# Substitutions in a minibinder against bacterial methylenetetrahydrofolate reductase

Target, bacterial methylenetetrahydrofolate reductase: MTLHETMTNPRRFALLYGTTPPRADAPADRVLGAAARLAQRVAGLPLDGLVVYDVQDETSRTAEPRPFPFLPTLEAPNYGKLLHQLVGKPIITYKCIAAETEATWPGWLDHASRQHGVRYLSLVGLASSRDTRSSLALSRATLLAAAHPAGFVLGGVAIAERHSATRSESQRLIAKARHGCSYFISQAVYDAAPTIQLLSDYVRDCAEQGVTPRRIVLDFVPVGRPQTMSFMRWLGIAIPDATARAILDDAAPLSRSLAICRELLQRILDQPYADQLPLGVAVESVSINRAEIGATIELLHILREVAQERGLLLP

Starting binder: MNPEDQFAKAKKKLDKKLLSKDKTIDEQAKVMEEIRKEFGGTEAYKMLLNYISGVSSKNKEDEYEYV

Computed backbone of the complex, before any changes:
Amino acid sequence: MTLHETMTNPRRFALLYGTTPPRADAPADRVLGAAARLAQRVAGLPLDGLVVYDVQDETSRTAEPRPFPFLPTLEAPNYGKLLHQLVGKPIITYKCIAAETEATWPGWLDHASRQHGVRYLSLVGLASSRDTRSSLALSRATLLAAAHPAGFVLGGVAIAERHSATRSESQRLIAKARHGCSYFISQAVYDAAPTIQLLSDYVRDCAEQGVTPRRIVLDFVPVGRPQTMSFMRWLGIAIPDATARAILDDAAPLSRSLAICRELLQRILDQPYADQLPLGVAVESVSINRAEIGATIELLHILREVAQERGLLLP
Amino acid sequence: MNPEDQFAKAKKKLDKKLLSKDKTIDEQAKVMEEIRKEFGGTEAYKMLLNYISGVSSKNKEDEYEYV
Repeated sequence: MTLHETMTNPRRFALLYGTTPPRADAPADRVLGAAARLAQRVAGLPLDGLVVYDVQDETSRTAEPRPFPFLPTLEAPNYGKLLHQLVGKPIITYKCIAAETEATWPGWLDHASRQHGVRYLSLVGLASSRDTRSSLALSRATLLAAAHPAGFVLGGVAIAERHSATRSESQRLIAKARHGCSYFISQAVYDAAPTIQLLSDYVRDCAEQGVTPRRIVLDFVPVGRPQTMSFMRWLGIAIPDATARAILDDAAPLSRSLAICRELLQRILDQPYADQLPLGVAVESVSINRAEIGATIELLHILREVAQERGLLLP
Repeated sequence: MNPEDQFAKAKKKLDKKLLSKDKTIDEQAKVMEEIRKEFGGTEAYKMLLNYISGVSSKNKEDEYEYV
């Protein structure tokens, strides 16, 4: 089963695994080793594809200090090509357009498609009220990518944490869909309520506006340590205090976080919109901690089981 | 051919083409495309991934834990 077959069939549930590229200054043998270790981890798993993120220094997004220094990573198309060759799975490539201009963007698209074979491209902007340096709007970048002769399959992010009556994330997703996005991937989920509200509003708003709902892939991340929890909160992920304490006070915090992720997905899927909205999950680690990375494999099996129990893993 | 003989063949391809640490990521991807086309899905390919992980595991642990 190919990523294209899953992503174009609204009755299928997507299963993705996400990773961040190595540091930009890593020697080539270390890069190959990282890709090989990922290939070993996902070998034999029923994944539709891999996600390669484009991590940015988000210091300008918030007044709160970044808890860990930012180090640049390899370009996502470059690392994604290597991963595709080792794993044999399709790649969804993230691209933050913050450093791009009207003049540079077409060349980036040409190079990404021709040199690295990028087909699935998830576009992100800097959603910072403090960053006024960008000369290329995300909507314009999306329209240009949609018109590009490489025939990109475009995606964006869905951020339930910013969804409100005065700033509808649902309407933002519809606008992105009209610009050419055919799927969205969320931030890590640790609070079902904002996600349920967003998905409910999205299905309703799509129906009212005659828009076919695009796939929303829900992201999940294991958490076993206070530093990982603090970093996720800095990233803007909603984690209720009771949830954070339930995890960190448990005798086995990682296992507790996986159990919580199971419960969260169950609640999100057990809603009226679930038979009207193509869905999926992605798993990733926000750290290179060995135990947290290892827990992503267990988490994928857990979330797949939740979907399977609901008949969402159809042939 | 048994998995050990297949692994030796794959490893020879890898070592011959990746002896230098100066290879670009694009060059690495091309070599791995060739290897995966011939050996993908086999026990020998699993053994090759273990080998690659082992030789690269000698790098320093000086990276920050989060990005």

All structures and outcomes were predicted rather than measured, and real binding may differ.

## 1. L14F + E33K + Y66D

In the starting binder, L14 had no steady partner, E33 touched target Q85, and Y66 lay against target F68, Q227 and F231 while hydrogen-bonding to R225 and T228. Predicted affinity increased, and this design became the template.

F14 reached target L32, K33 stayed against Q85, and D66 formed a salt bridge with R225. The added hydrophobic contact or the charge pair may have helped, but neither was tested alone.

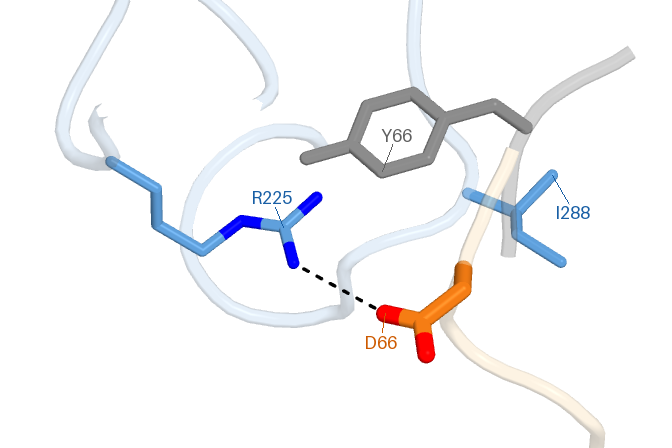
Y66D beside target R225 and I288, with the old binder superposed (old side chain gray, new orange, target blue). Throughout, dashed lines are the polar contacts of just the one model drawn; the text goes by what most predictions agree on, which may be fewer bonds.

## 2. I52N + D62R + Y64W

Binder I52 rested on target L32 and A36, D62 paired with target R290, and Y64 grazed target R30 and I288. Predicted affinity fell sharply, so the template was kept.

The binder could not be placed reliably. Asparagine probably suited the nonpolar patch poorly, and R62 may have repelled target R290.

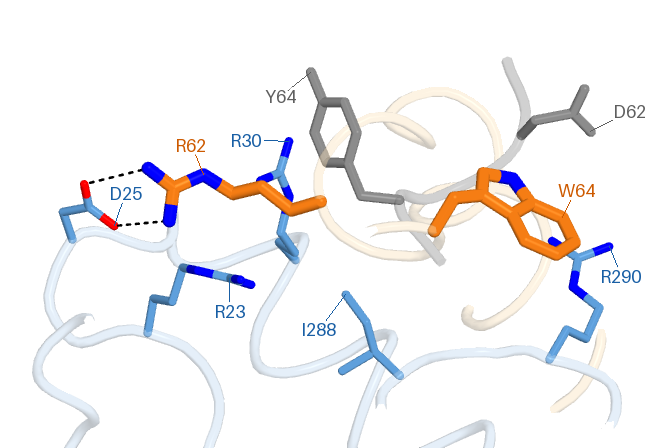
Y64W and D62R with target R23, D25, R30, I288 and R290.

## 3. K33L + K37E + D66Y

In the template, K33 touched target Q85, K37 had no stable contact, and D66 paired with target R225. The combination was predicted to be neutral and was not adopted.

L33 still met Q85, E37 remained free, and Y66 regained its hydrogen bonds and most of its packing. Tyrosine and aspartate may therefore offer comparable ways of engaging this site.

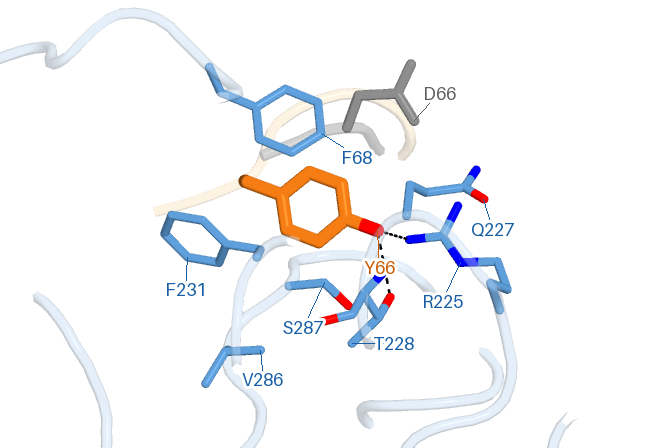
D66Y among target F68, R225, T228 and F231, with the old binder superposed.

## 4. M32N + K33L + E65W

Binder M32 and K33 contacted target L86 and Q85, respectively, while E65 brushed target I288. The design was far inferior by the score and was discarded.

No dependable binding mode emerged. Since K33L had appeared in a neutral design, the likelier causes were a polar asparagine facing target L86 or the bulk of W65.

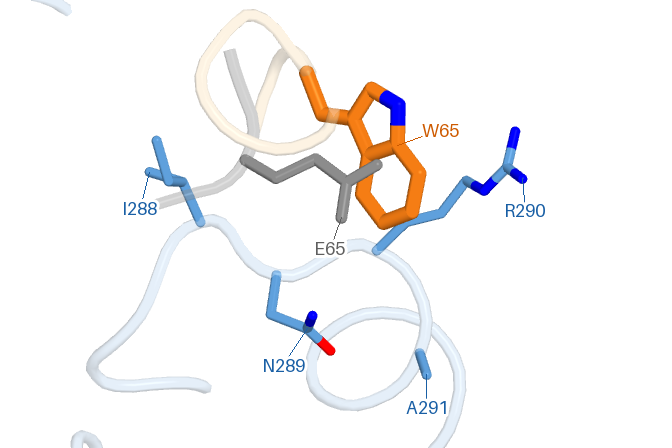
E65W near target I288, N289, R290 and A291, with the old binder superposed.

## 5. L18G + D26E + M32F

Binder L18 lightly touched target L32, D26 skimmed target K81, Q115 and H116, and M32 lay on target L86. Predicted affinity decreased greatly, leaving the template unchanged.

G18 made no lasting contact, E26 leaned on target H116, and F32 spread across target L32, Q85 and L86. Glycine may have destabilized the binder's first helix, or the rigid ring may have fitted less well than flexible methionine.

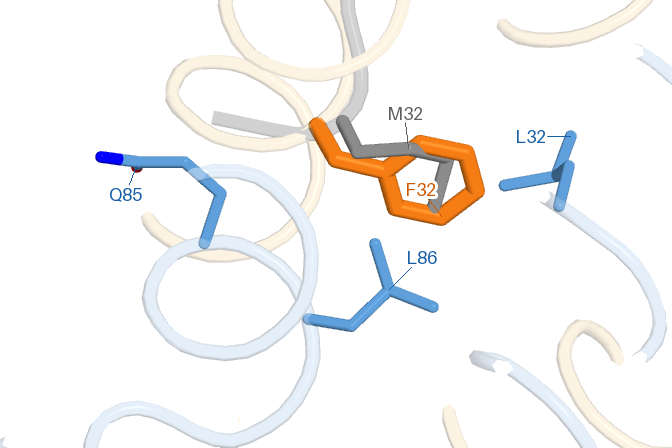
M32F with target L32, Q85 and L86.

## 6. Q28L + D62W + V67S

Binder Q28 touched target A28 and L32 and hydrogen-bonded to the former's backbone. D62 paired with target R290, and V67 rested on target V286 and S287. The substitutions were predicted to be deleterious and were dropped.

L28 kept the packing without the hydrogen bond, W62 found no steady partner, and S67 only grazed target I288. Although binder Y64 gained contact with R290, this apparently did not offset the losses.

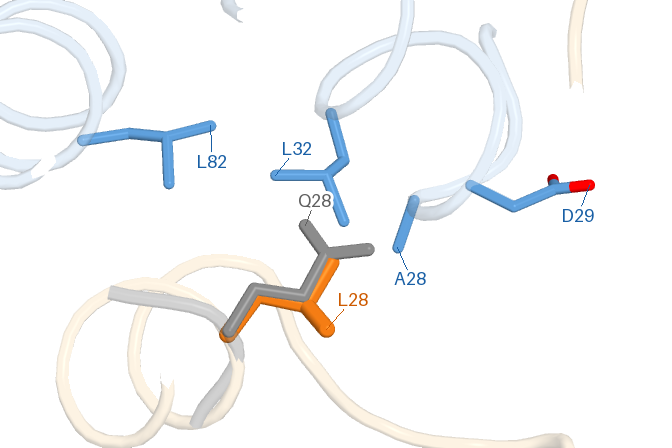
Q28L with target A28, D29, L32 and L82.

## 7. Q28M + S56M + S57D

Binder Q28, which lay against target A28 and L32, was replaced together with two serines: S56 barely reached target D29, G33 and R37, and S57 brushed R37. Predicted affinity rose, giving a new template.

M28 covered target A28, D29 and L32, M56 joined it on D29 and L32, and D57 met target G33. Binder N50 and S53 also gained packing along that target helix. The long, flexible methionines plausibly filled space around L32, compensating for the hydrogen bond lost with Q28.

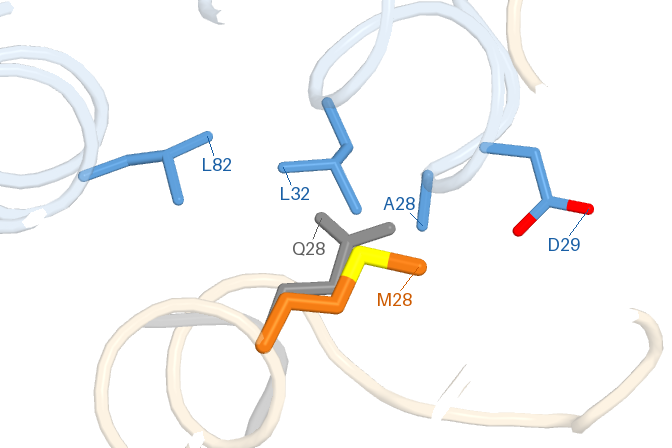
Q28M with target A28, D29, L32 and L82.

## 8. S20G + K30E + S53A

Neither S20 nor K30 of the binder had a steady partner, whereas S53 sat against target A36 and R37. Superior by the score, this design became the template.

G20 remained unengaged, E30 formed a salt bridge with target K81, and A53 lay against target R37, hydrogen-bonding to it through the binder backbone. Binder D26 gained a hydrogen bond to target Q115. Both the complementary charge and alanine's preference for helices could have contributed.

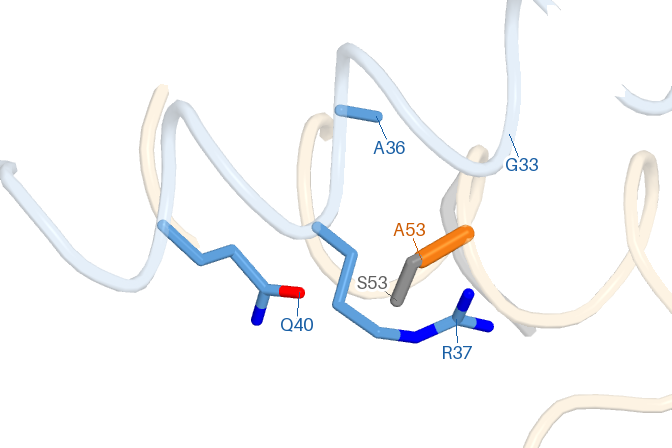
S53A with target G33, A36, R37 and Q40.

## 9. M32E + I52V + A53E

Binder M32 contacted target L86, I52 contacted target L32 and A36, and A53 contacted target R37. A large fall in predicted affinity followed, and the template stood.

The binder's placement was too uncertain to assign contacts. Possible causes were a charge beside hydrophobic L86, the shorter reach of valine, and crowding by glutamate where alanine had fitted.

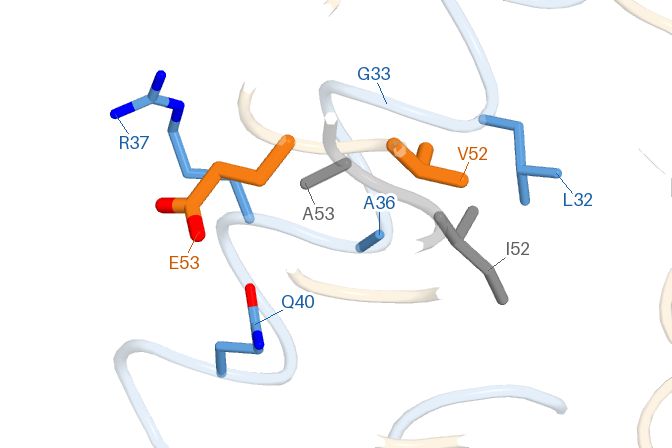
A53E and I52V with target L32, G33, A36, R37 and Q40.

## 10. I25V + E30Y + K33H

Binder I25 nestled among target A28, V31, L74, N78 and L82, while E30 paired with target K81 and K33 touched target Q85. Predicted affinity decreased, and none of the substitutions was retained.

V25 kept the same neighbors and H33 added a hydrogen bond to Q85, but Y30 had no stable contact. Losing the K81 salt bridge, along with one between binder D57 and target R30, was a plausible cause.

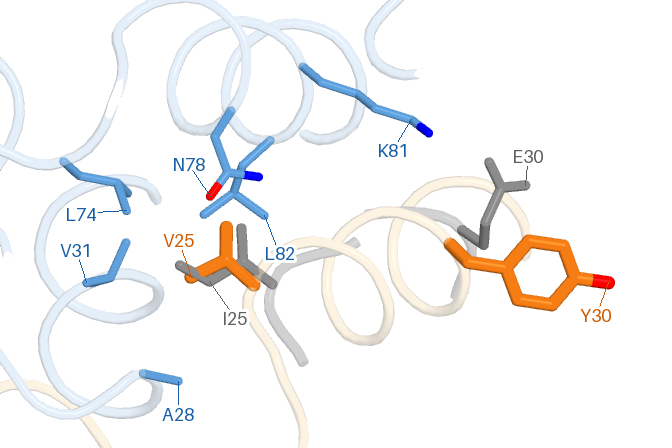
I25V and E30Y with target V31, L74, N78, K81 and L82.

## 11. D26W + N59Q + V67I

In the template, D26 hydrogen-bonded to target Q115 and H116, N59 grazed target R30, and V67 lay on target F68. This design was inferior by the score and was set aside.

W26 rested on target K81 and Q115, Q59 hydrogen-bonded to R30, and I67 stayed on F68. The hydrogen bonds of D26 disappeared, as did the salt bridges to target K81 and R30. Tryptophan may have disrupted a polar network better served by a small acid.

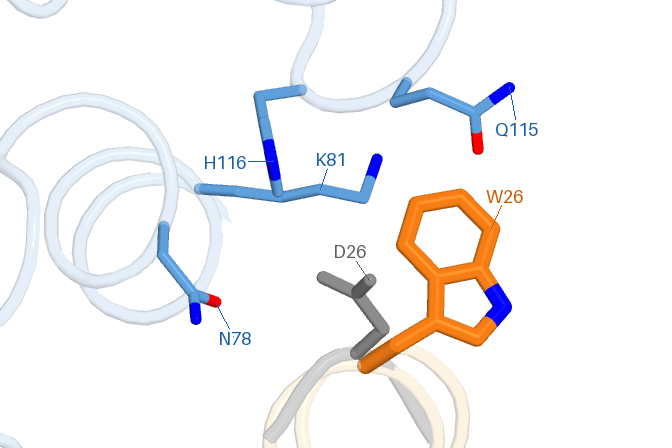
D26W with target N78, K81, Q115 and H116.

## 12. M28L + R36S + N50T

Binder M28 covered target A28, D29 and L32. R36 ran along target Q85, L86 and G88, hydrogen-bonding to the Q85 backbone, and N50 engaged target Q40. The set was predicted to be strongly deleterious and was rejected.

L28 no longer reached D29, S36 scarcely met Q85, and T50 kept only the hydrogen bond to Q40. Shortening these side chains probably loosened the fit of the binder's second and third helices.

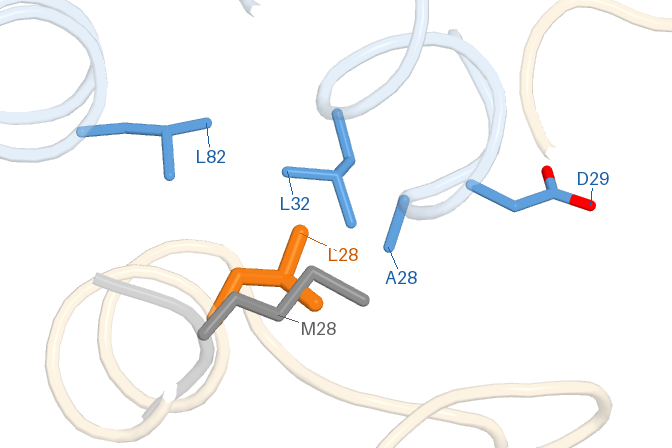
M28L with target A28, D29, L32 and L82.

## 13. L49E + K60S + Y64L

Binder L49 sat on target A36, A39 and Q40, K60 had no regular partner, and Y64 lay against target R290 and I293. Predicted affinity fell steeply, and the template was retained.

E49 shifted to target L86, S60 hydrogen-bonded to target R37, and L64 lost steady contact. Binder R36 also lost its hydrogen bond to target Q85. A carboxylate on a nonpolar surface was a likely penalty, perhaps compounded by removal of the tyrosine.

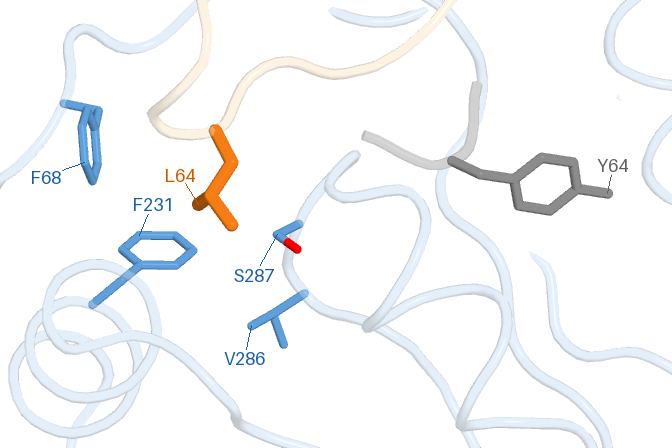
Y64L with target F68, F231, V286 and S287, with the old binder superposed.

## 14. F14V + K23Y + L49F

Binder F14 contacted target L32, K23 brushed target A28, and L49 rested on target A36, A39 and Q40. Far inferior by the score, the design was not carried forward.

V14 fell short of L32, Y23 settled on A28, and F49 added target L86 to the leucine's partners. Binder I25 lost contact with target A28 and L82, and binder D57 approached the like-charged target D29. The larger rings may have shifted the binder, while valine left L32 less covered.

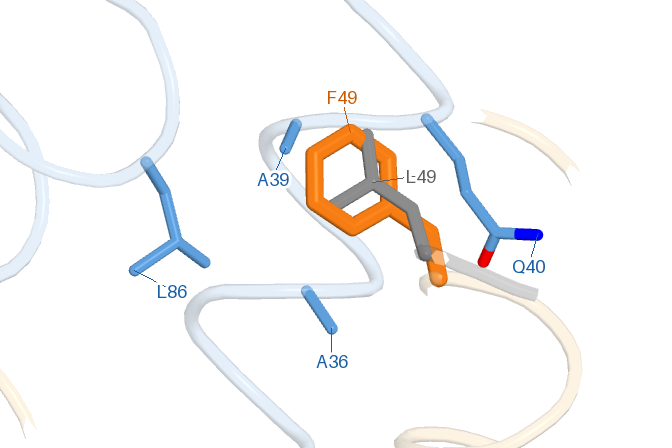
L49F with target A36, A39, Q40 and L86.

## The final design and what the predictions favored

Design 8 was the best overall, with predicted affinity far above that of the starting binder. It carried L14F + S20G + Q28M + K30E + E33K + S53A + S56M + S57D + Y66D.

Final sequence: MNPEDQFAKAKKKFDKKLLGKDKTIDEMAEVMKEIRKEFGGTEAYKMLLNYIAGVMDKNKEDEYEDV

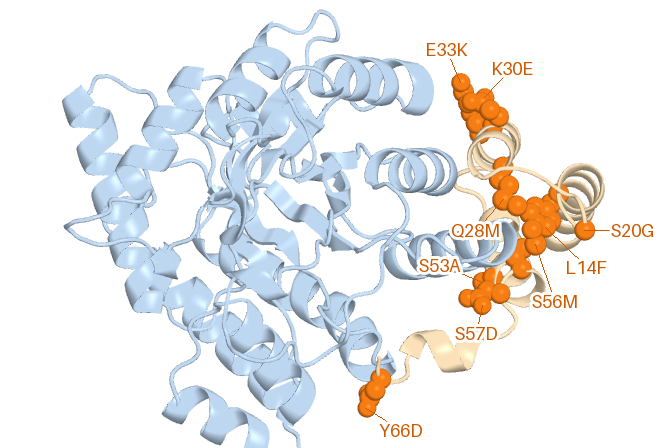
The final complex, with the target pale blue, the binder pale orange and side chains that differ from the start as orange spheres.

Because substitutions came in groups, preferences at individual positions remained inferences. The predictions favored hydrophobic coverage of two target helices: binder F14, M28, I52 and M56 around target L32, I25 near target V31 and L82, M32 on target L86, and L49 over target A36 and A39, with a small A53 beside target R37.

Around this core, they favored complementary polar groups: binder D26 for target Q115 and H116, E30 for target K81, D57 for target R30 and R37, and a long R36 for the backbone of target Q85. Binder position 66 appeared to accept aspartate or tyrosine. The predictions argued against combinations that put polar or charged residues at binder positions 32, 49 or 52, introduced bulky rings at 26, 32 or 49, shortened F14, M28 or R36, or removed acids facing the target's basic residues.